# A nanobody against a Chloroflexota ATP-cone domain-containing protein

The nanobody covered a largely helical surface of its target, an ATP-cone domain-containing protein from Chloroflexota. An acidic, polar stretch lay beside a patch of aromatic and aliphatic side chains, with loops at the rim.

Target sequence: MEKTILALHPDPTKQGVQIEKSKYDVVRSAIIAMLKSNGSMSFTDLGNAVEDRLRKSFDGSILWYYTTVKLDLEARKEIRRVPKTSPQMIELAG

Starting nanobody: QVQLQESGGGLVQAGGSLRLSCTTSGFTLDNQNISWFRQAPGEEREFVGRIGDDPAFNRYADSVKGRFTISRDNAKNTFYLQMNSLKTEDTAVYYCAAFALSENKYYWGQGTQVTVSS

The predicted pose of the binder on its target:
Amino acid sequence: MEKTILALHPDPTKQGVQIEKSKYDVVRSAIIAMLKSNGSMSFTDLGNAVEDRLRKSFDGSILWYYTTVKLDLEARKEIRRVPKTSPQMIELAG
Amino acid sequence: QVQLQESGGGLVQAGGSLRLSCTTSGFTLDNQNISWFRQAPGEEREFVGRIGDDPAFNRYADSVKGRFTISRDNAKNTFYLQMNSLKTEDTAVYYCAAFALSENKYYWGQGTQVTVSS
């Protein structure tokens, strides 16, 4: 039995999603590492970079987990959307 | 609804060039780029390349690096795959695809045949 985590949504009217803790941690680490290395990145470029990093080792849909974990990190204020950007730009919140 | 249509396939001699087009519609703000894939008969679908929002994040399969280039024309809602120095091994049906993050699925075009003769 694998431990799970409730991945939050930044919109309080929306429910979170239970996902495997091991997958959450791997995806979170990849997101943080990419933003540390590159500064702000677009939502799409960050997702593609995470997929490229995890492609050989990840069981499941990398982009689904990326989106899920990215929303959780925004809800927990570990990352943030840069205001008034198109495409959506993401950066570390600290 | 996201819709994708490839065009520009055909017969070309080895060493030649060909440009494929992918016309897109129905894209949301969170899904504005596409990837190119190809599939030869009896083989699995293979990643070819992907354009990033920042050119630093463009990515190509090792087998096509230096020969293939992806570009976009926002005014025409069209992405291009420029294929140079074609080899017989490049023979395949070429697909453009977009991953719709809000729907957690790929949308695929119908494919266009590229045949490289020796």
């Amino acid at each position: 039995m694998e431990k799970t985590i409730l991945a939050l949504h930044p919109d309080p009217t929306k429910q979170g999603v239970q996902i495997e803790k091991s997958k959450y941690d791997v995806v979170r680490s990849a997101i943080i590492a990419m933003l540390k290395s590159n500064g702000s990145m677009s939502f799409t470029d960050l997702g593609n970079a995470v997929e490229d990093r995890l492609r050989k080792s990840f069981d499941g849909s990398i982009l689904w987990y990326y989106t899920t974990v990215k929303l959780d990190l925004e809800a927990r204020k570990e990352i943030r959307r840069v205001p008034k950007t198109s495409p959506q730009m993401i950066e570390l919140a600290g | 609804q996201v819709q994708l249509q490839e065009s520009g396939g055909g017969l070309v001699q080895a060493g030649g060039s060909l440009r494929l087009s992918c016309t897109t519609s129905g894209f949301t703000l969170d899904n504005q780029n596409i990837s190119w894939f190809r599939q030869a008969p009896g083989e699995e679908r293979e990643f070819v390349g992907r354009i990033g929002d920042d050119p630093a994040f463009n990515r190509y399969a090792d087998s096509v690096k230096g020969r293939f280039t992806i570009s976009r024309d926002n005014a025409k809602n069209t992405f291009y795959l420029q294929m140079n120095s074609l080899k017989t091994e490049d023979t395949a049906v070429y697909y453009c695809a977009a991953f719709a993050l809000s729907e957690n699925k790929y949308y695929w075009g119908q494919g266009t045949q590229v045949t490289v003769s020796s």

All structures and outcomes came from computation, and none from experiment. Numbering is sequential along each chain and follows no antibody scheme. At the start, the binder's CDR2 faced the target around D45, N48 and D52, while CDR3 lay against target F43, L63 and W64. Every substitution was made in the binder.

## CDR2 and the acidic helix

Carrying R to H at position 50 and F to I at position 57, the binder was predicted to bind far more weakly than the starting design. R50 had formed salt bridges with target E51 and D52, and F57 had rested on target N38, M41 and D45. Histidine is shorter and mostly neutral, and isoleucine lacks a ring, but no reliable pose emerged to show which mattered.

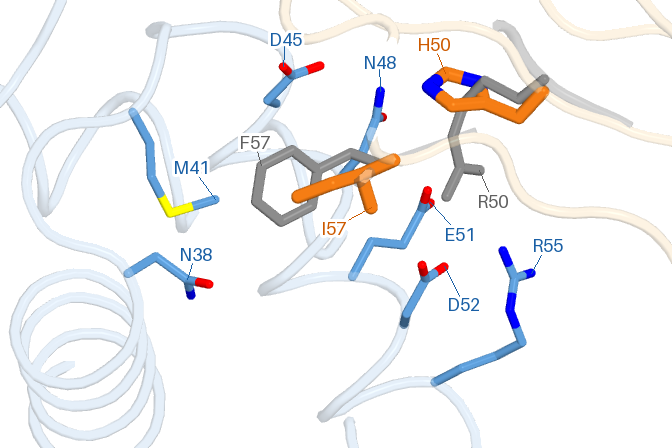
R to H at 50 and F to I at 57, overlaid on the earlier pose near target M41, E51 and D52, with old side chains gray, new ones orange and target residues blue. Each close-up shows one of several predicted models, with close polar atoms joined by dashes; the text follows the consensus of the predictions, so the two can differ.

Computed against the starting design, G to R at position 52, D to N at position 53 and F to Y at position 57 were strongly negative for binding. G52 had grazed target D45, and D53 had hydrogen-bonded to target S42. The variant could not be placed with confidence, perhaps because arginine needed room that glycine had not.

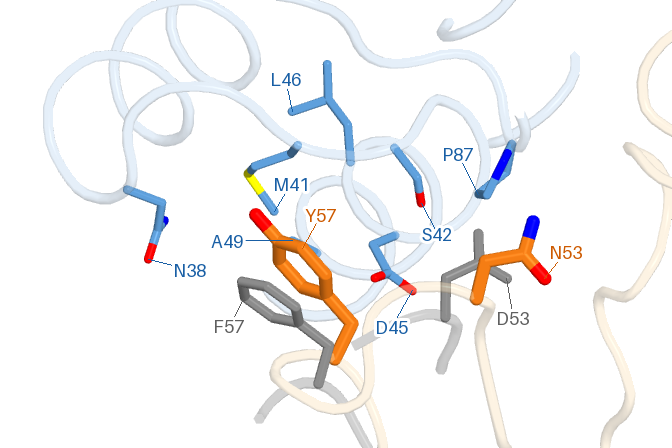
F to Y at 57 and D to N at 53, overlaid on the earlier pose near target M41, S42 and D45.

## CDR1 and CDR3 around target F43

The variant with S to M at position 102 and Y to R at position 106 had higher predicted affinity than the start. S102 had made no lasting contact, whereas methionine lay against target F43. Y106 had brushed target E51 and L63, and arginine brushed only L63. Covering the aromatic ring with a flexible nonpolar chain seemed the likelier benefit, although neither substitution was tried alone. Both were carried forward.

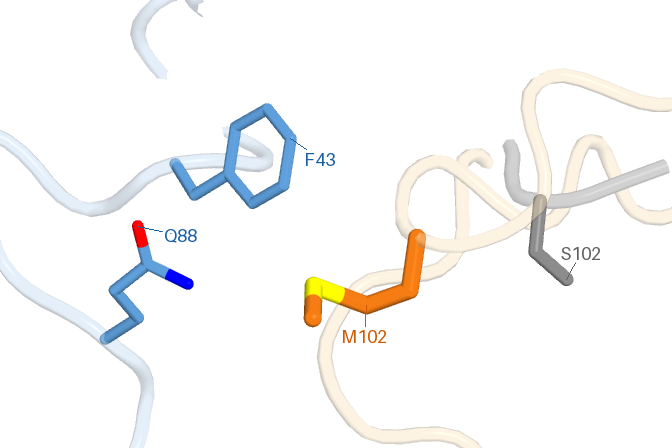
S to M at 102, with target F43 and Q88.

With D to L at position 30, N to R at position 31 and L to F at position 101, predicted binding was about unchanged from the best design so far. L30 lost a faint contact with target S86, position 31 moved from target F43 to P87, and F101 added target L63 to leucine's contacts. The salt bridge to target E51 passed from binder R50 to R106. Gains and losses may have cancelled, and the substitutions were not kept.

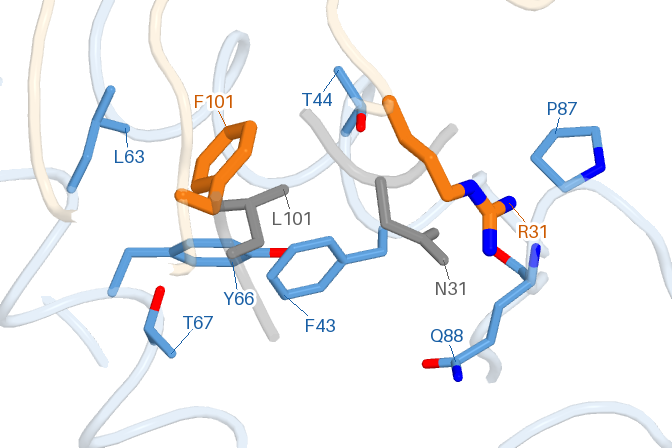
L to F at 101 and N to R at 31, with target F43, L63, Y66 and P87.

## The surface around target D45 and N48

In the calculations, N to H at position 33, R to Y at position 50 and L to Y at position 101 were a large setback for binding. N33 had hydrogen-bonded to target N48 and E51, partners shared with R50, while L101 had nestled against target F43, T44 and Y66. The rings may have crowded these sites, but the pose was too uncertain to tell.

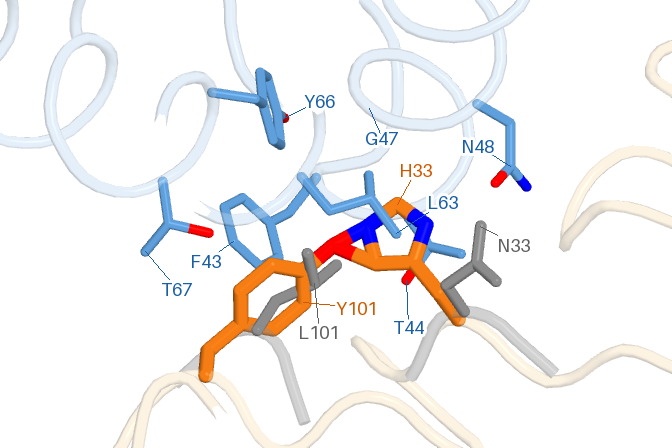
N to H at 33 and L to Y at 101, with target F43, N48, L63 and Y66.

The variant with G to H at position 52 and R to V at position 106 had far lower modelled affinity than the best design so far, and no dependable pose. G52 had only skimmed target D45 and N48, and R106 target L63. With so little contact to lose, crowding at position 52 was a plausible cause.

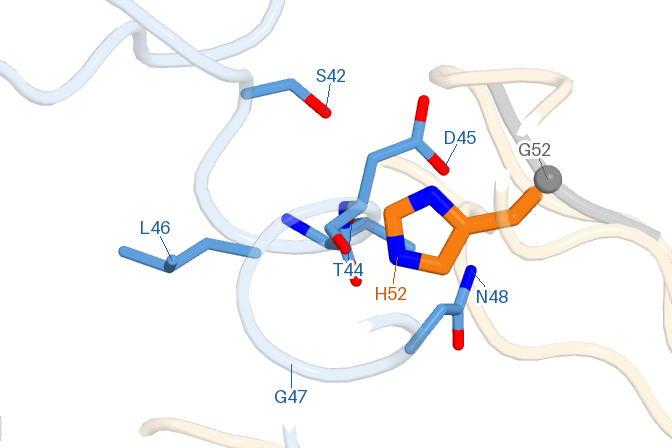
G to H at 52, overlaid on the earlier pose near target D45 and N48.

Carrying G to R at position 52, D to P at position 53 and F to R at position 99, the binder was severely impaired in predicted binding. The backbone of D53 had hydrogen-bonded to target D45, and F99 had covered target L63 and W64. No pose was convincing. Bulk at 52, proline's constrained backbone and a charge beside the nonpolar patch could each have contributed.

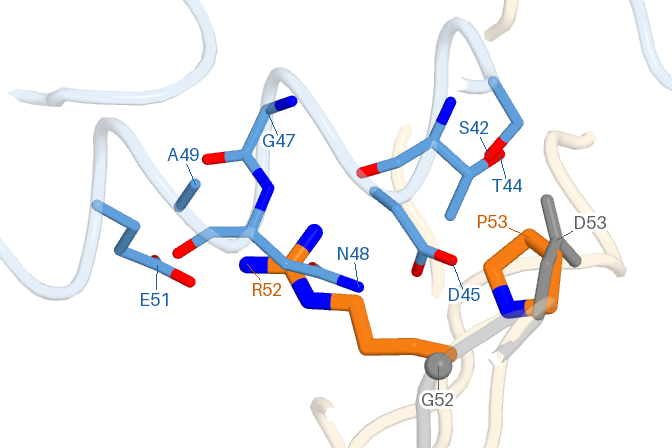
D to P at 53 and G to R at 52, overlaid on the earlier pose near target S42, D45 and N48.

Computed against the best design so far, N to L at position 33, F to E at position 57 and M to L at position 102 were strongly negative for binding. L33 touched target T44 and L63 but could not replace asparagine's hydrogen bonds. E57 gained a backbone hydrogen bond to target N48, yet left target M41 and A49 and set a probably unfavorable negative charge against target D45. L102 scarcely reached target F43, and binder R50 lost its salt bridge to target D52.

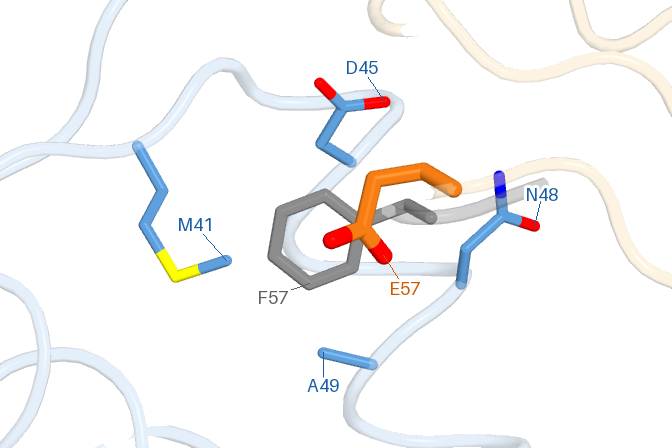
F to E at 57, with target M41, D45, N48 and A49.

For the variant with N to D at position 33 and R to H at position 50, expected affinity was far lower. The original side chains had engaged target N48 and E51. No trustworthy pose was obtained, but adding an acid while removing a positive charge may have made this acidic helix repel the binder.

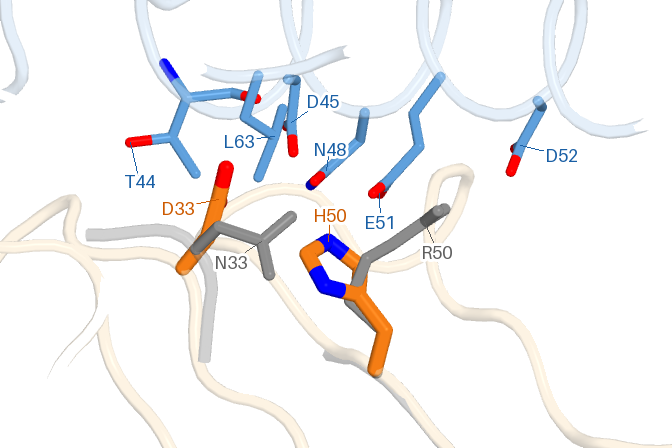
R to H at 50 and N to D at 33, overlaid on the earlier pose near target N48, E51 and D52.

## Target W64 and the neighboring acidic helix

With D to Y at position 54 and N to S at position 104, the binder was predicted to bind less well than the best design so far. Y54 exchanged a backbone hydrogen bond to target D45 for contact with target M89. S104 stayed against target W64 and hydrogen-bonded to target T67, but lost asparagine's bonds to target T68 and the W64 backbone. The pose shifted, and binder N33 and R50 lost their hydrogen bonds to target N48, which may explain part of the decline.

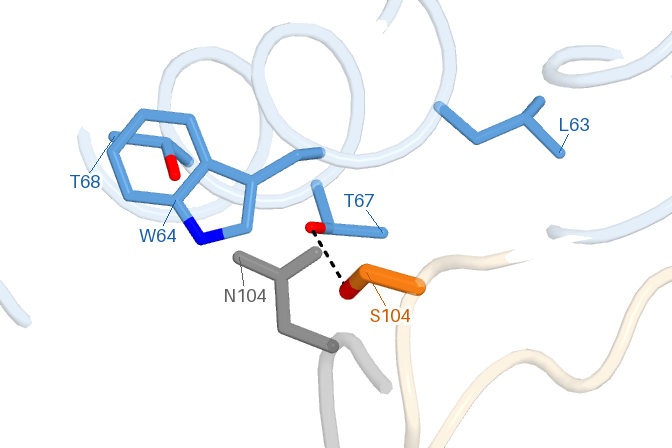
N to S at 104, with target W64, T67 and T68.

As computed, R to L at position 50, I to R at position 51 and R to E at position 59 were highly unfavorable for binding. They removed the arginines that had paired with target E51 and D52 and put a long charged chain where I51 had just reached target N48. E59 may have been repelled by target D52, though the binder's placement was unresolved.

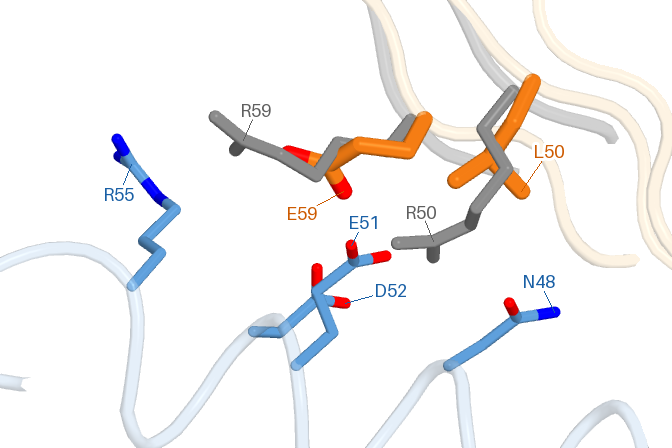
R to L at 50 and R to E at 59, overlaid on the earlier pose near target E51, D52 and R55.

The variant with F to I at position 57 and F to W at position 99 had lower predicted affinity than the best design so far. I57 touched target D45 and N48 but gave up M41 and A49. W99 reached only the same target L63 and W64, while binder L101 lost target T44 and Y66. The larger ring may have disturbed CDR3 packing.

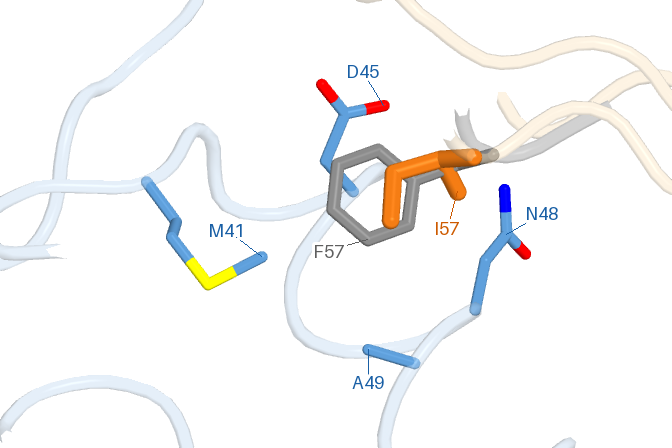
F to I at 57, with target M41, D45, N48 and A49.

Carrying Q to S at position 32 and N to L at position 104, the binder improved in predicted binding. S32 made a backbone hydrogen bond to target T44, which glutamine had hardly touched. L104 gave up asparagine's hydrogen bonds but remained against target W64 and T67, suggesting that nonpolar contact sufficed there. Binder L101 also gained contact with target L63 and a backbone hydrogen bond to target T67. Both substitutions were carried forward.

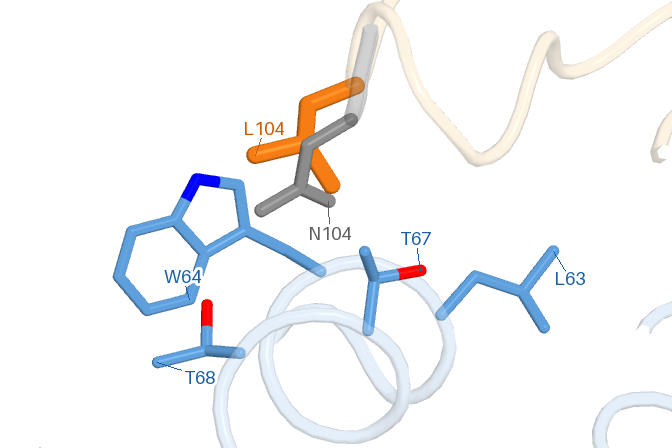
N to L at 104, with target W64, T67 and T68.

## CDR2 and CDR1 beside target T44 and D45

Computed against this new best design so far, D to S at position 54 and F to L at position 57 were roughly flat for binding. S54 kept the backbone hydrogen bond to target D45 and also bonded through its side chain. L57 traded target M41 for N48. A better partner for the acid may have offset the lost ring, and neither substitution was retained.

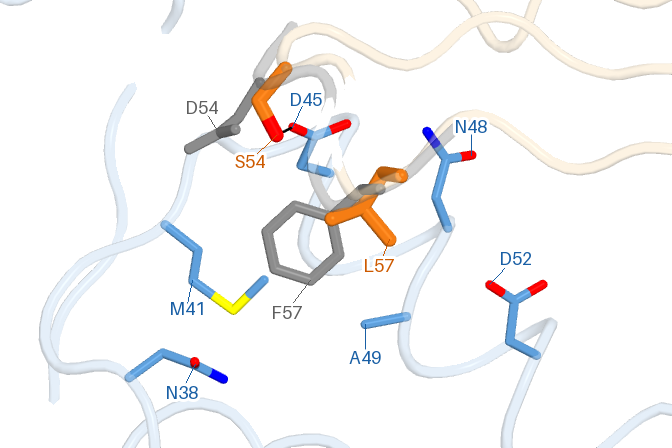
F to L at 57 and D to S at 54, with target M41, D45, N48 and A49.

The variant with R to T at position 50, D to L at position 53 and D to K at position 54 had higher predicted affinity than the best design so far. T50 still touched target N48, without arginine's hydrogen bond or salt bridges. L53 lost the hydrogen bond to target S42 and lay against target T44 and P87, while the backbone bonds from 53 and 54 to target D45 survived. In the binder framework, F47 reached target R55 and D62 paired with target K56. Removing acids near target D45 plausibly helped, though no substitution was isolated. All three were kept.

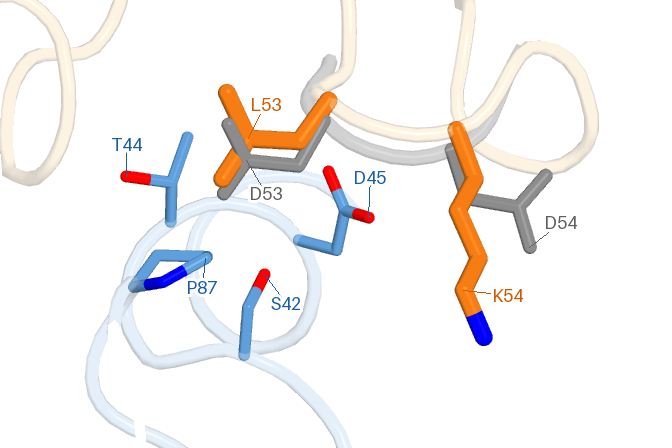
D to L at 53 and D to K at 54, with target S42, T44, D45 and P87.

With D to Y at position 30 and N to F at position 31, the binder was expected to bind far more weakly than the best design so far. D30 had made a backbone hydrogen bond to target T44, and N31 had leaned on target F43. Adjacent rings may not have fitted, but there was no credible pose to confirm this.

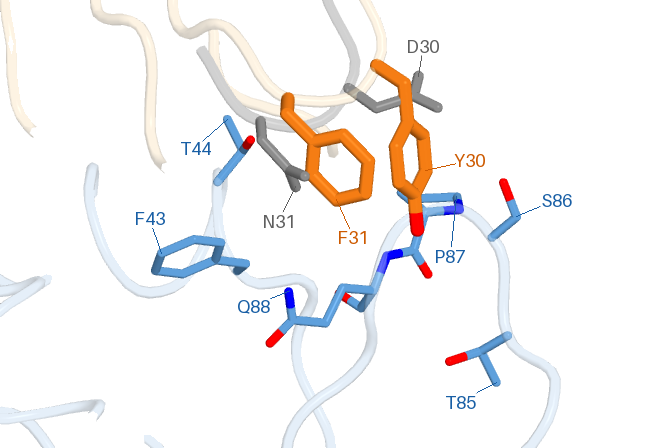
N to F at 31 and D to Y at 30, overlaid on the earlier pose near target F43, T44 and P87.

## The whole interface

The best design overall had far better predicted binding than the start and a confidently modelled interface. It differed in carrying S32, T50, L53, K54, M102, L104 and R106.

Final nanobody: QVQLQESGGGLVQAGGSLRLSCTTSGFTLDNSNISWFRQAPGEEREFVGTIGLKPAFNRYADSVKGRFTISRDNAKNTFYLQMNSLKTEDTAVYYCAAFALMELKRYWGQGTQVTVSS

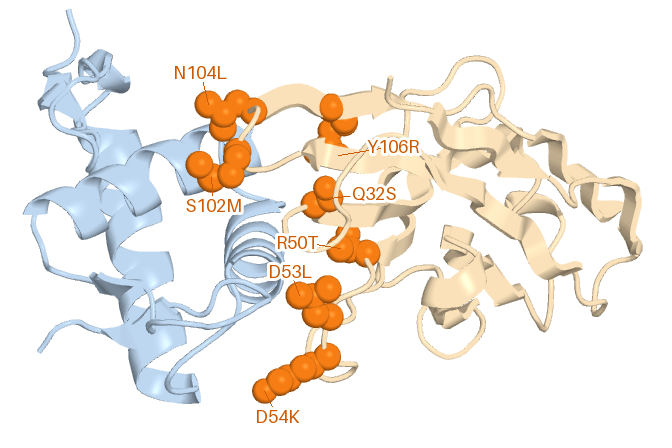
The final complex, with the target pale blue, the binder pale orange and side chains that differ from the start as orange spheres.

The predictions favored a nonpolar CDR3, with binder F99, L101, M102 and L104 covering target F43, L63, W64 and Y66. Along the acidic helix, they favored designs with a neutral amide at binder position 33 for target N48 and E51, phenylalanine at 57 over target M41 and D45, and arginine at 59 opposite target D52. Backbone hydrogen bonds held target T44 and D45. The salt bridges of binder R50 were dispensable when threonine arrived together with leucine at 53 and lysine at 54.

The predictions disfavored variants with bulk in place of binder G52, acids at 33, 57 or 59, or aromatic rings at both 30 and 31. Each came in combination with other substitutions, so these cautions remained inferences about individual positions.